# Editing a minibinder against an Actinomadura kinase

We start with a 72-residue minibinder lying along an exposed strand of its target, a serine/threonine protein kinase from Actinomadura, or possibly just one domain of it.

Target sequence: MTFTDPAEGVTRGLAFQRLGSSFQSPGDALASAIGQMKNDPDAYPDFEQESFDRDVSYKYGPAAELQFTFTKNGTPGRTRVRVFKSDGVFYQVLLATDQAHWDESVTYYEQFLRSLELTP

Starting binder: MSNLTITIVVEIGDELSPEILSFIEQAKELLAKIHGVPPESVIVTKSDELPFEFYPPDDDDEYVFYNIEVIR

Computed backbone of the complex, before any changes:
Amino acid sequence: MTFTDPAEGVTRGLAFQRLGSSFQSPGDALASAIGQMKNDPDAYPDFEQESFDRDVSYKYGPAAELQFTFTKNGTPGRTRVRVFKSDGVFYQVLLATDQAHWDESVTYYEQFLRSLELTP
Amino acid sequence: MSNLTITIVVEIGDELSPEILSFIEQAKELLAKIHGVPPESVIVTKSDELPFEFYPPDDDDEYVFYNIEVIR
């Protein structure tokens, strides 16, 4: 079931996840993800890394950020991912869009990261 | 037409935690603010299927997805 824009399709989403995995750093988590995508060209056709920063300033702790593109069902898309660590727990925020909606959507990614509260 | 879906990805068994509930409410508030609508216009749908694919989650993990969207 989907409640997406029928005229423009669904190519735009933001996901948030607590990572339960044991990584040494946010940069290592993203380096592992890069390796997985490069090794799976059927899932990530035309994968291209645009930037990878292992040392990103974020309010909760050490962070890393990755931006890449790949072609999904014939349509080029863009993804930005931040992994950060807080109190020994890793978290991931991911934005994926078609490229036409990137500029608008990235502001929502930034707003989510800025407003995020980790306290229960 | 310019809907953004926010998805909170949760391991099964963890969906009752106060932390996860807080993340869902935060996503609802943000999405309502982005679209200039009251919170009642934002729905939360539980699903076992990711609405868009970025890179695969762990194959052996069981996940629940809380999809937050504006009612159309």

The binder's first strand pairs, backbone to backbone, with target Leu14 and Phe16. Its helix lies across target Tyr108, Phe112 and Leu116, while a loop carrying binder Phe52, Phe54 and Tyr55 reaches the region around target Leu94.

Every structure and effect we discuss is computed, judged from a modelled interface rather than measured. Each mutant is built on the current lead and compared with it.

## 1. Strand and helix

Upon Val9Leu/Phe23Val, the complex is predicted to form more readily. Binder Leu9 keeps valine's backbone pairing with target Phe16. On the helix, the smaller Val23 still touches target Phe16 and Leu116 but gives up Leu118, which binder Glu19 picks up as the pose shifts. Removing the ring may let the helix settle, though we cannot separate the two edits. This mutant becomes the current lead.

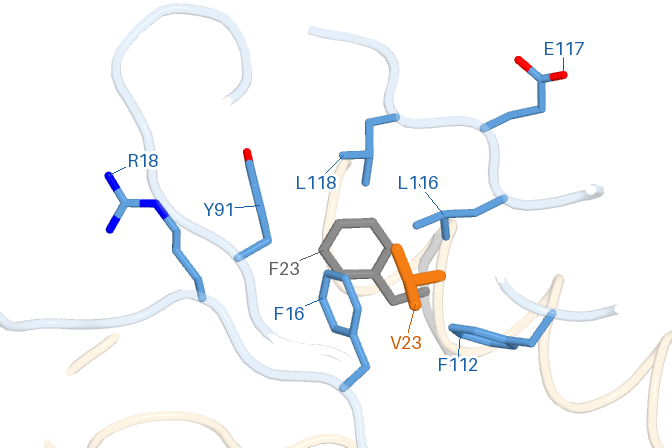
Phe23Val near target Phe16, Leu116 and Leu118, with the old side chain gray, the new one orange and target residues blue. Dashes in these pictures mark polar contacts in a single prediction; the text goes by what most predictions agree on, which may be fewer bonds.

## 2. Strand, helix and loop

If the binder undergoes Leu9Phe/Glu11Ala/Gln26Leu/Glu53Thr, we expect its complex to form less readily. Binder Phe9 adds contact with target Ala15, Ala11 drops a marginal contact, and Thr53 stays against target Lys72. Binder Leu26 gains hydrophobic packing but cannot make glutamine's hydrogen bond to the backbone of target Glu117. That missing bond is one possible cost.

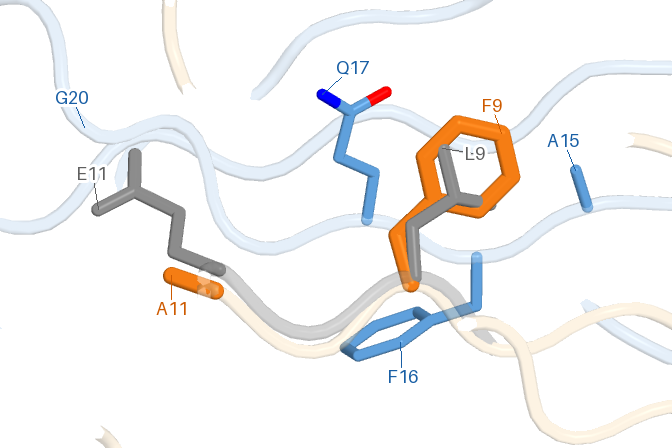
Leu9Phe/Glu11Ala beside target Ala15, Phe16, Gln17 and Gly20.

## 3. Two leucines and two glutamates

Think of Leu4Ile/Leu30Thr/Glu49Asp/Glu53Gln as a predicted downgrade to binding. The pose shifts, with binder Ile4 keeping leucine's partners and adding target Leu14. In the binder's loop, Asp49 hardly reaches the target and Gln53 leaves target Lys72. Binder Thr30 gains a hydrogen bond to target Ser115, but offers target Phe112 less hydrophobic surface, perhaps a poor trade.

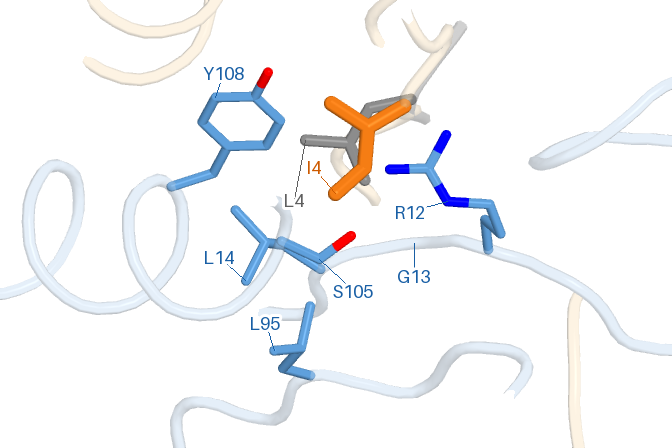
Leu4Ile among target Arg12, Gly13, Leu14 and Tyr108.

## 4. Four polar positions

From what the model says, Thr7Val/Gln26Arg/Glu53Tyr/Arg72Tyr likely has little effect on binding. Binder Val7 preserves the strand pairing, which uses its backbone, and Tyr72 stays clear of the target. Binder Arg26 swaps a hydrogen bond for a salt bridge with target Glu117, and Tyr53 adds contacts with target Ala43 and Phe70. As the pose shifts, however, binder Glu19 loses target Tyr91, so gains and losses may cancel. We keep the current lead.

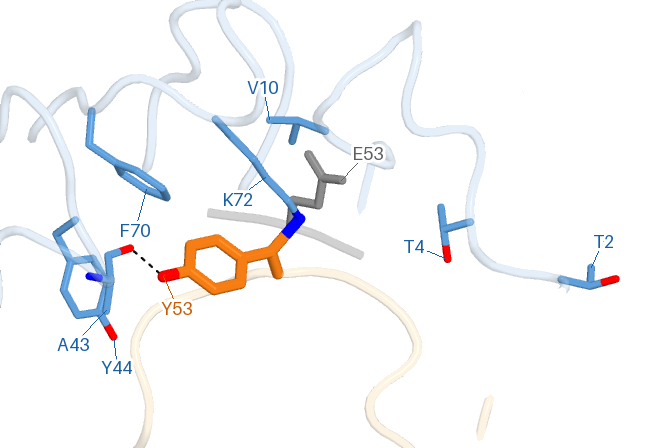
Glu53Tyr near target Ala43, Tyr44, Phe70 and Lys72.

## 5. The loop's aromatic rings

Against the current lead, Phe52Ile/Phe54Gly/Tyr55Leu/Asn67Phe is predicted to make a poorer binder. In the lead, binder Phe52 covers target Thr11 through Leu14, Phe54 nestles among target Phe70, Lys72 and Pro76, and Tyr55 hydrogen-bonds to target Gln17. All three replacements merely graze the target, and binder Phe67 makes no lasting contact. Losing so much ring surface is the likely explanation.

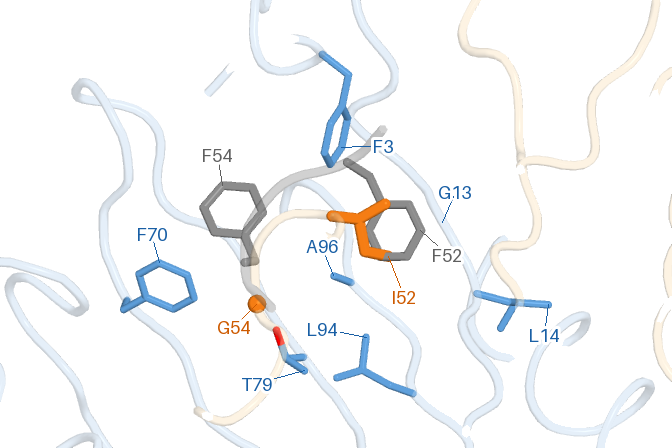
Phe52Ile/Phe54Gly near target Gly13, Leu14, Phe70 and Leu94.

## 6. The N-terminus and the loop

If Leu4Asp/Tyr55Ile is applied, predicted binding goes down sharply. Binder Asp4 forms a salt bridge with target Arg12 and a hydrogen bond with Tyr108, but a carboxylate is costly to strip of water and may be a poor substitute for leucine's packing. Binder Ile55 still touches target Leu94 but loses the hydrogen bond to Gln17. Either edit could be responsible.

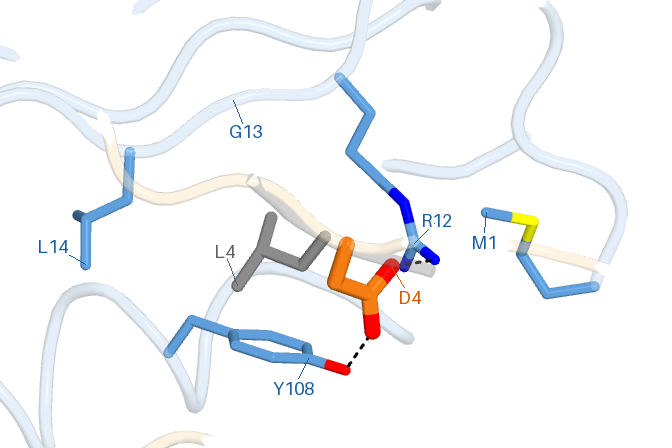
Leu4Asp beside target Arg12, Gly13 and Tyr108.

## 7. A leucine and a proline

Upon Leu4Val/Pro56Ile, the modelled complex forms less readily. The shorter binder Val4 keeps target Tyr108 but no longer reaches Arg12 or Gly13. Binder Pro56 sits against target Met37, Phe68 and Leu94 in the lead, whereas Ile56 only brushes target Tyr44. The pose shifts and binder Phe54 loses contacts too, suggesting that proline's rigidity helps position the loop.

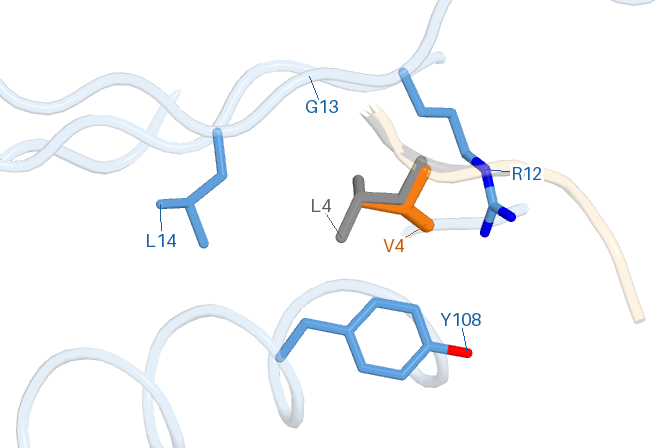
Leu4Val beside target Arg12, Gly13 and Tyr108.

## 8. Positions 6 and 54

If the binder undergoes Ile6Arg/Phe54Tyr, we expect its complex to form far less readily. Binder Tyr54 keeps most of phenylalanine's partners and hydrogen-bonds to the backbone of target Thr75. Binder Arg6 still lies on target Leu14. The contacts change too little to explain such a drop, although placing a charge against that leucine is a plausible cause.

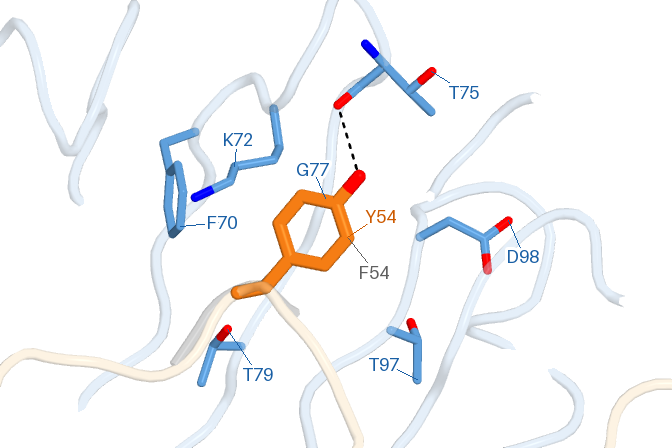
Phe54Tyr among target Phe70, Lys72, Thr75 and Thr97.

## 9. Across the interface

Think of Ile6Thr/Gln26Ser/Glu53Met/Phe54Leu as a large predicted downgrade. Binder Ser26 preserves the hydrogen bond to target Glu117, but Thr6 scarcely reaches target Leu14. The pose shifts: binder Met53 leaves target Lys72, and Leu54 abandons the ring's site for target Ala33, Met37, Phe68 and Val81. Looser strand packing and a displaced loop may both contribute.

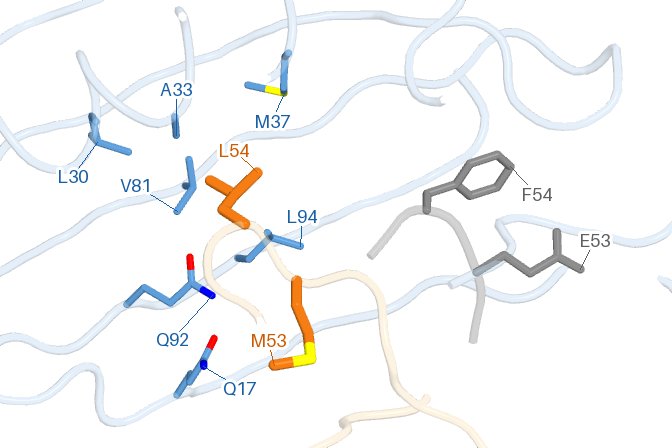
Phe54Leu/Glu53Met near target Ala33, Met37 and Val81, with the old binder laid onto the new pose.

## 10. Strand and loop

From what the model says, Ile6Met/Ile8Leu/Glu53Gln/Asp59Tyr likely diminishes binding. Binder Met6 adds target Phe112, while Leu8 and Gln53 keep their predecessors' partners. Binder Tyr59 trades a hydrogen bond with target Gln36 for one with Gln92. These contacts offer no clear explanation, but both lost isoleucines are beta-branched, a shape that generally favors strands.

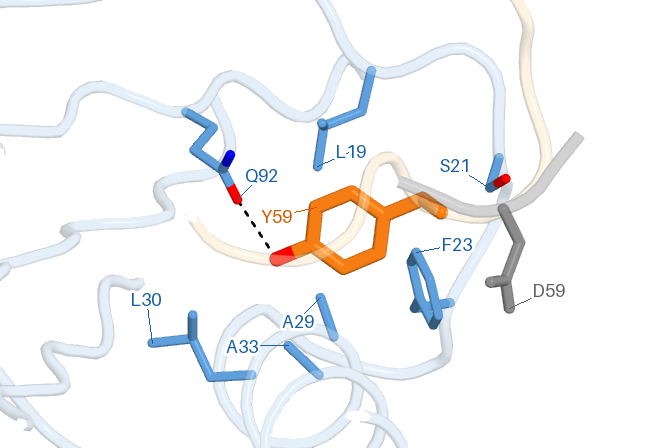
Asp59Tyr near target Leu19, Phe23 and Gln92.

## 11. The start of the chain

Against the current lead, Ser2Pro/Thr5Ser is predicted to leave binding about the same. Binder Pro2 loses a backbone hydrogen bond to target Arg12, while Ser5 gains one there and stays paired with target Leu14. The exchange may simply balance out, and we carry neither edit forward.

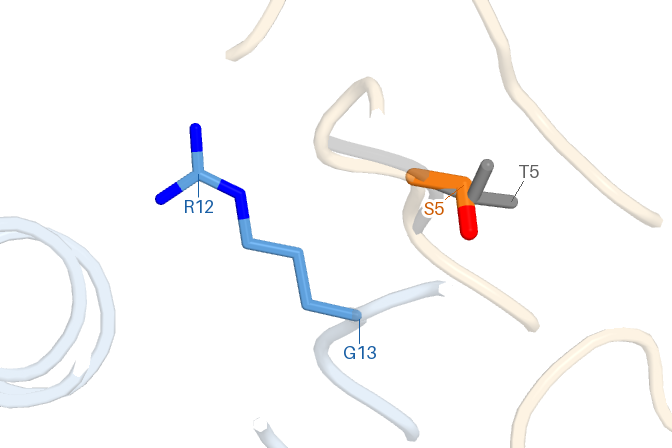
Thr5Ser beside target Arg12 and Gly13.

## 12. The helix and both ends

If Asn3Trp/Val23Tyr/Ala27Ile/Arg72Tyr is applied, predicted binding falls steeply. Binder Trp3 adds contact with target Thr11, and Tyr72 remains out of reach. On the helix, binder Ile27 presses on target Phe112, while Tyr23 leaves target Leu116 and takes over Tyr91 and Leu118 from binder Glu19. Crowding under the helix would fit both this result and the first mutant's.

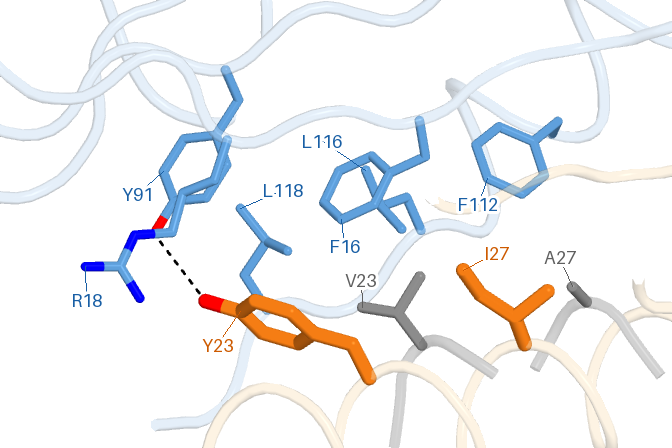
Val23Tyr/Ala27Ile facing target Phe16, Tyr91, Phe112 and Leu118.

## 13. Helix and loop

Upon Glu19Asn/Ile20Glu/Leu30Phe/Phe54Trp, the complex is predicted to form more readily. Binder Asn19 trades a hydrogen bond with target Tyr91 for one with the backbone of Thr119, and Glu20 settles against the oppositely charged target Arg18.

Binder Phe30 extends leucine's contact with target Phe112 to Tyr108 and Gln111. Binder Trp54 gives up target Phe70 but spreads to Val10, Ala96 and Asp98, and hydrogen-bonds to the backbone of Thr11. The larger rings plausibly fill these sites better, though no single edit can claim the gain. All four enter the current lead.

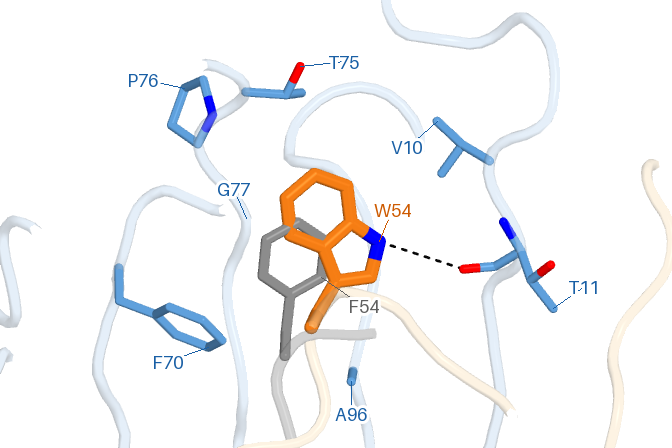
Phe54Trp among target Val10, Thr11, Pro76 and Ala96.

## 14. Helix and loop again

If the binder undergoes Glu20Arg/Phe30Met/Pro51Ser/Tyr55Trp, we expect its complex to form much less readily. Binder Arg20 puts a positive charge beside target Arg18, making repulsion a natural suspect. Binder Met30 keeps the same partners without a ring, Ser51 remains peripheral, and Trp55 adds target Ala15. The pose also shifts, and binder Ile6 loses target Phe112.

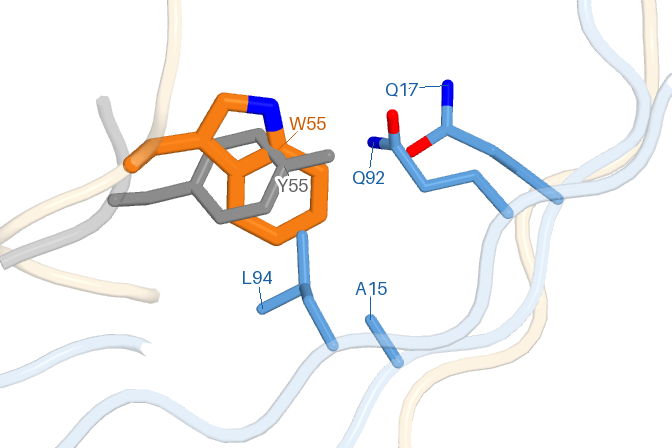
Tyr55Trp near target Ala15, Gln17, Gln92 and Leu94.

## 15. The second strand and C-terminus

Think of Ser47Val/Arg72Asn as a roughly neutral edit for predicted binding. Neither binder position holds a contact with the target before or after, which probably explains the result. Binder Trp54 picks up hydrogen bonds, to no evident benefit, and the current lead stays.

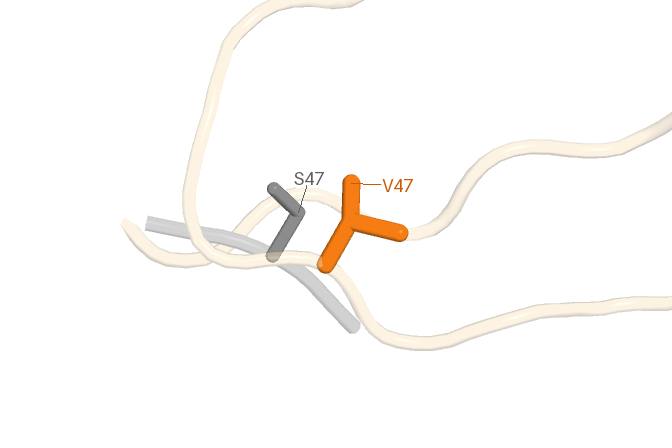
Ser47Val, with no target residue close enough to be drawn.

## 16. Positions 9 and 27

From what the model says, Leu9Phe/Ala27Tyr likely diminishes binding greatly. Binder Phe9 again adds target Ala15 and keeps its backbone pairing. Where binder Ala27 just skims target Phe112, Tyr27 pushes against Phe16 and Phe112, and binder Val23 loses target Leu116. Bulk may be propping the helix away, but Phe9 also appears in the second mutant and could share the blame.

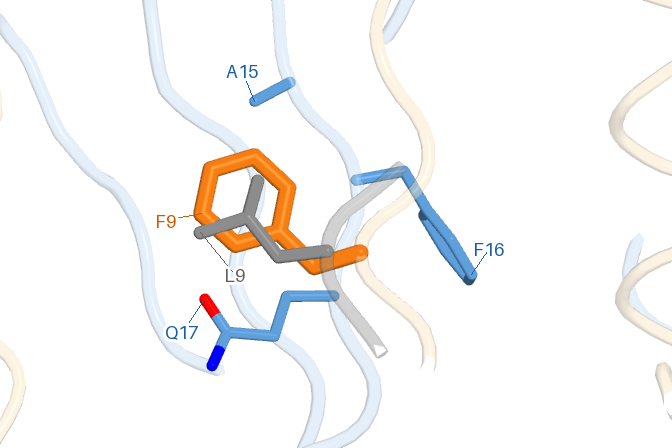
Leu9Phe beside target Ala15, Phe16 and Gln17.

## What this target wants

Our best design is mutant 13, which carries Val9Leu/Glu19Asn/Ile20Glu/Phe23Val/Leu30Phe/Phe54Trp. It is predicted to bind far better than the starting design, with a confidently modelled interface.

Final binder: MSNLTITILVEIGDELSPNELSVIEQAKEFLAKIHGVPPESVIVTKSDELPFEWYPPDDDDEYVFYNIEVIR

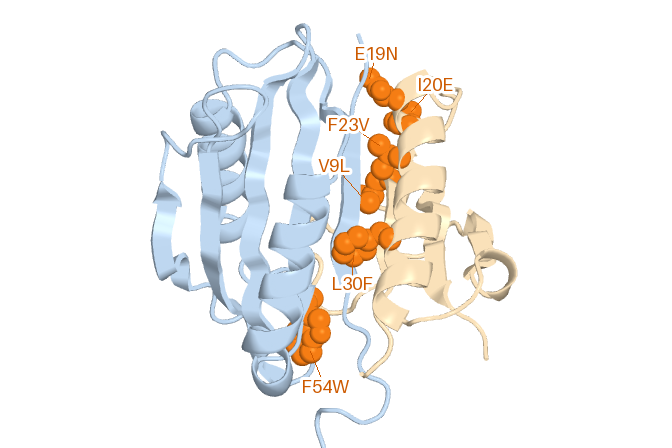
The final complex, with the target pale blue, the binder pale orange and side chains that differ from the start as orange spheres.

Because edits always come in groups, our preferences for individual positions are inferences. The predictions favor backbone pairing from binder positions 5, 7 and 9 to target Arg12, Leu14 and Phe16. Along that edge they favor hydrophobic side chains on the binder: leucine at 4 and 9, and isoleucine at 6 and 8.

On the binder's helix, they favor small residues at 23 and 27 and phenylalanine at 30, over target Tyr108 and Phe112. The rim suits polar groups: binder Asn19 near target Thr119, Glu20 beside target Arg18, and Gln26, or perhaps arginine, facing target Glu117. In the loop, they favor binder Trp54 against target Val10, Lys72 and Pro76, supported by binder Phe52, Tyr55 and Pro56.

The changes to avoid in the binder, on these predictions, are charge at 4 or 6, bulk at 23 and 27, a positive residue facing target Arg18, and loss of the loop's aromatic rings.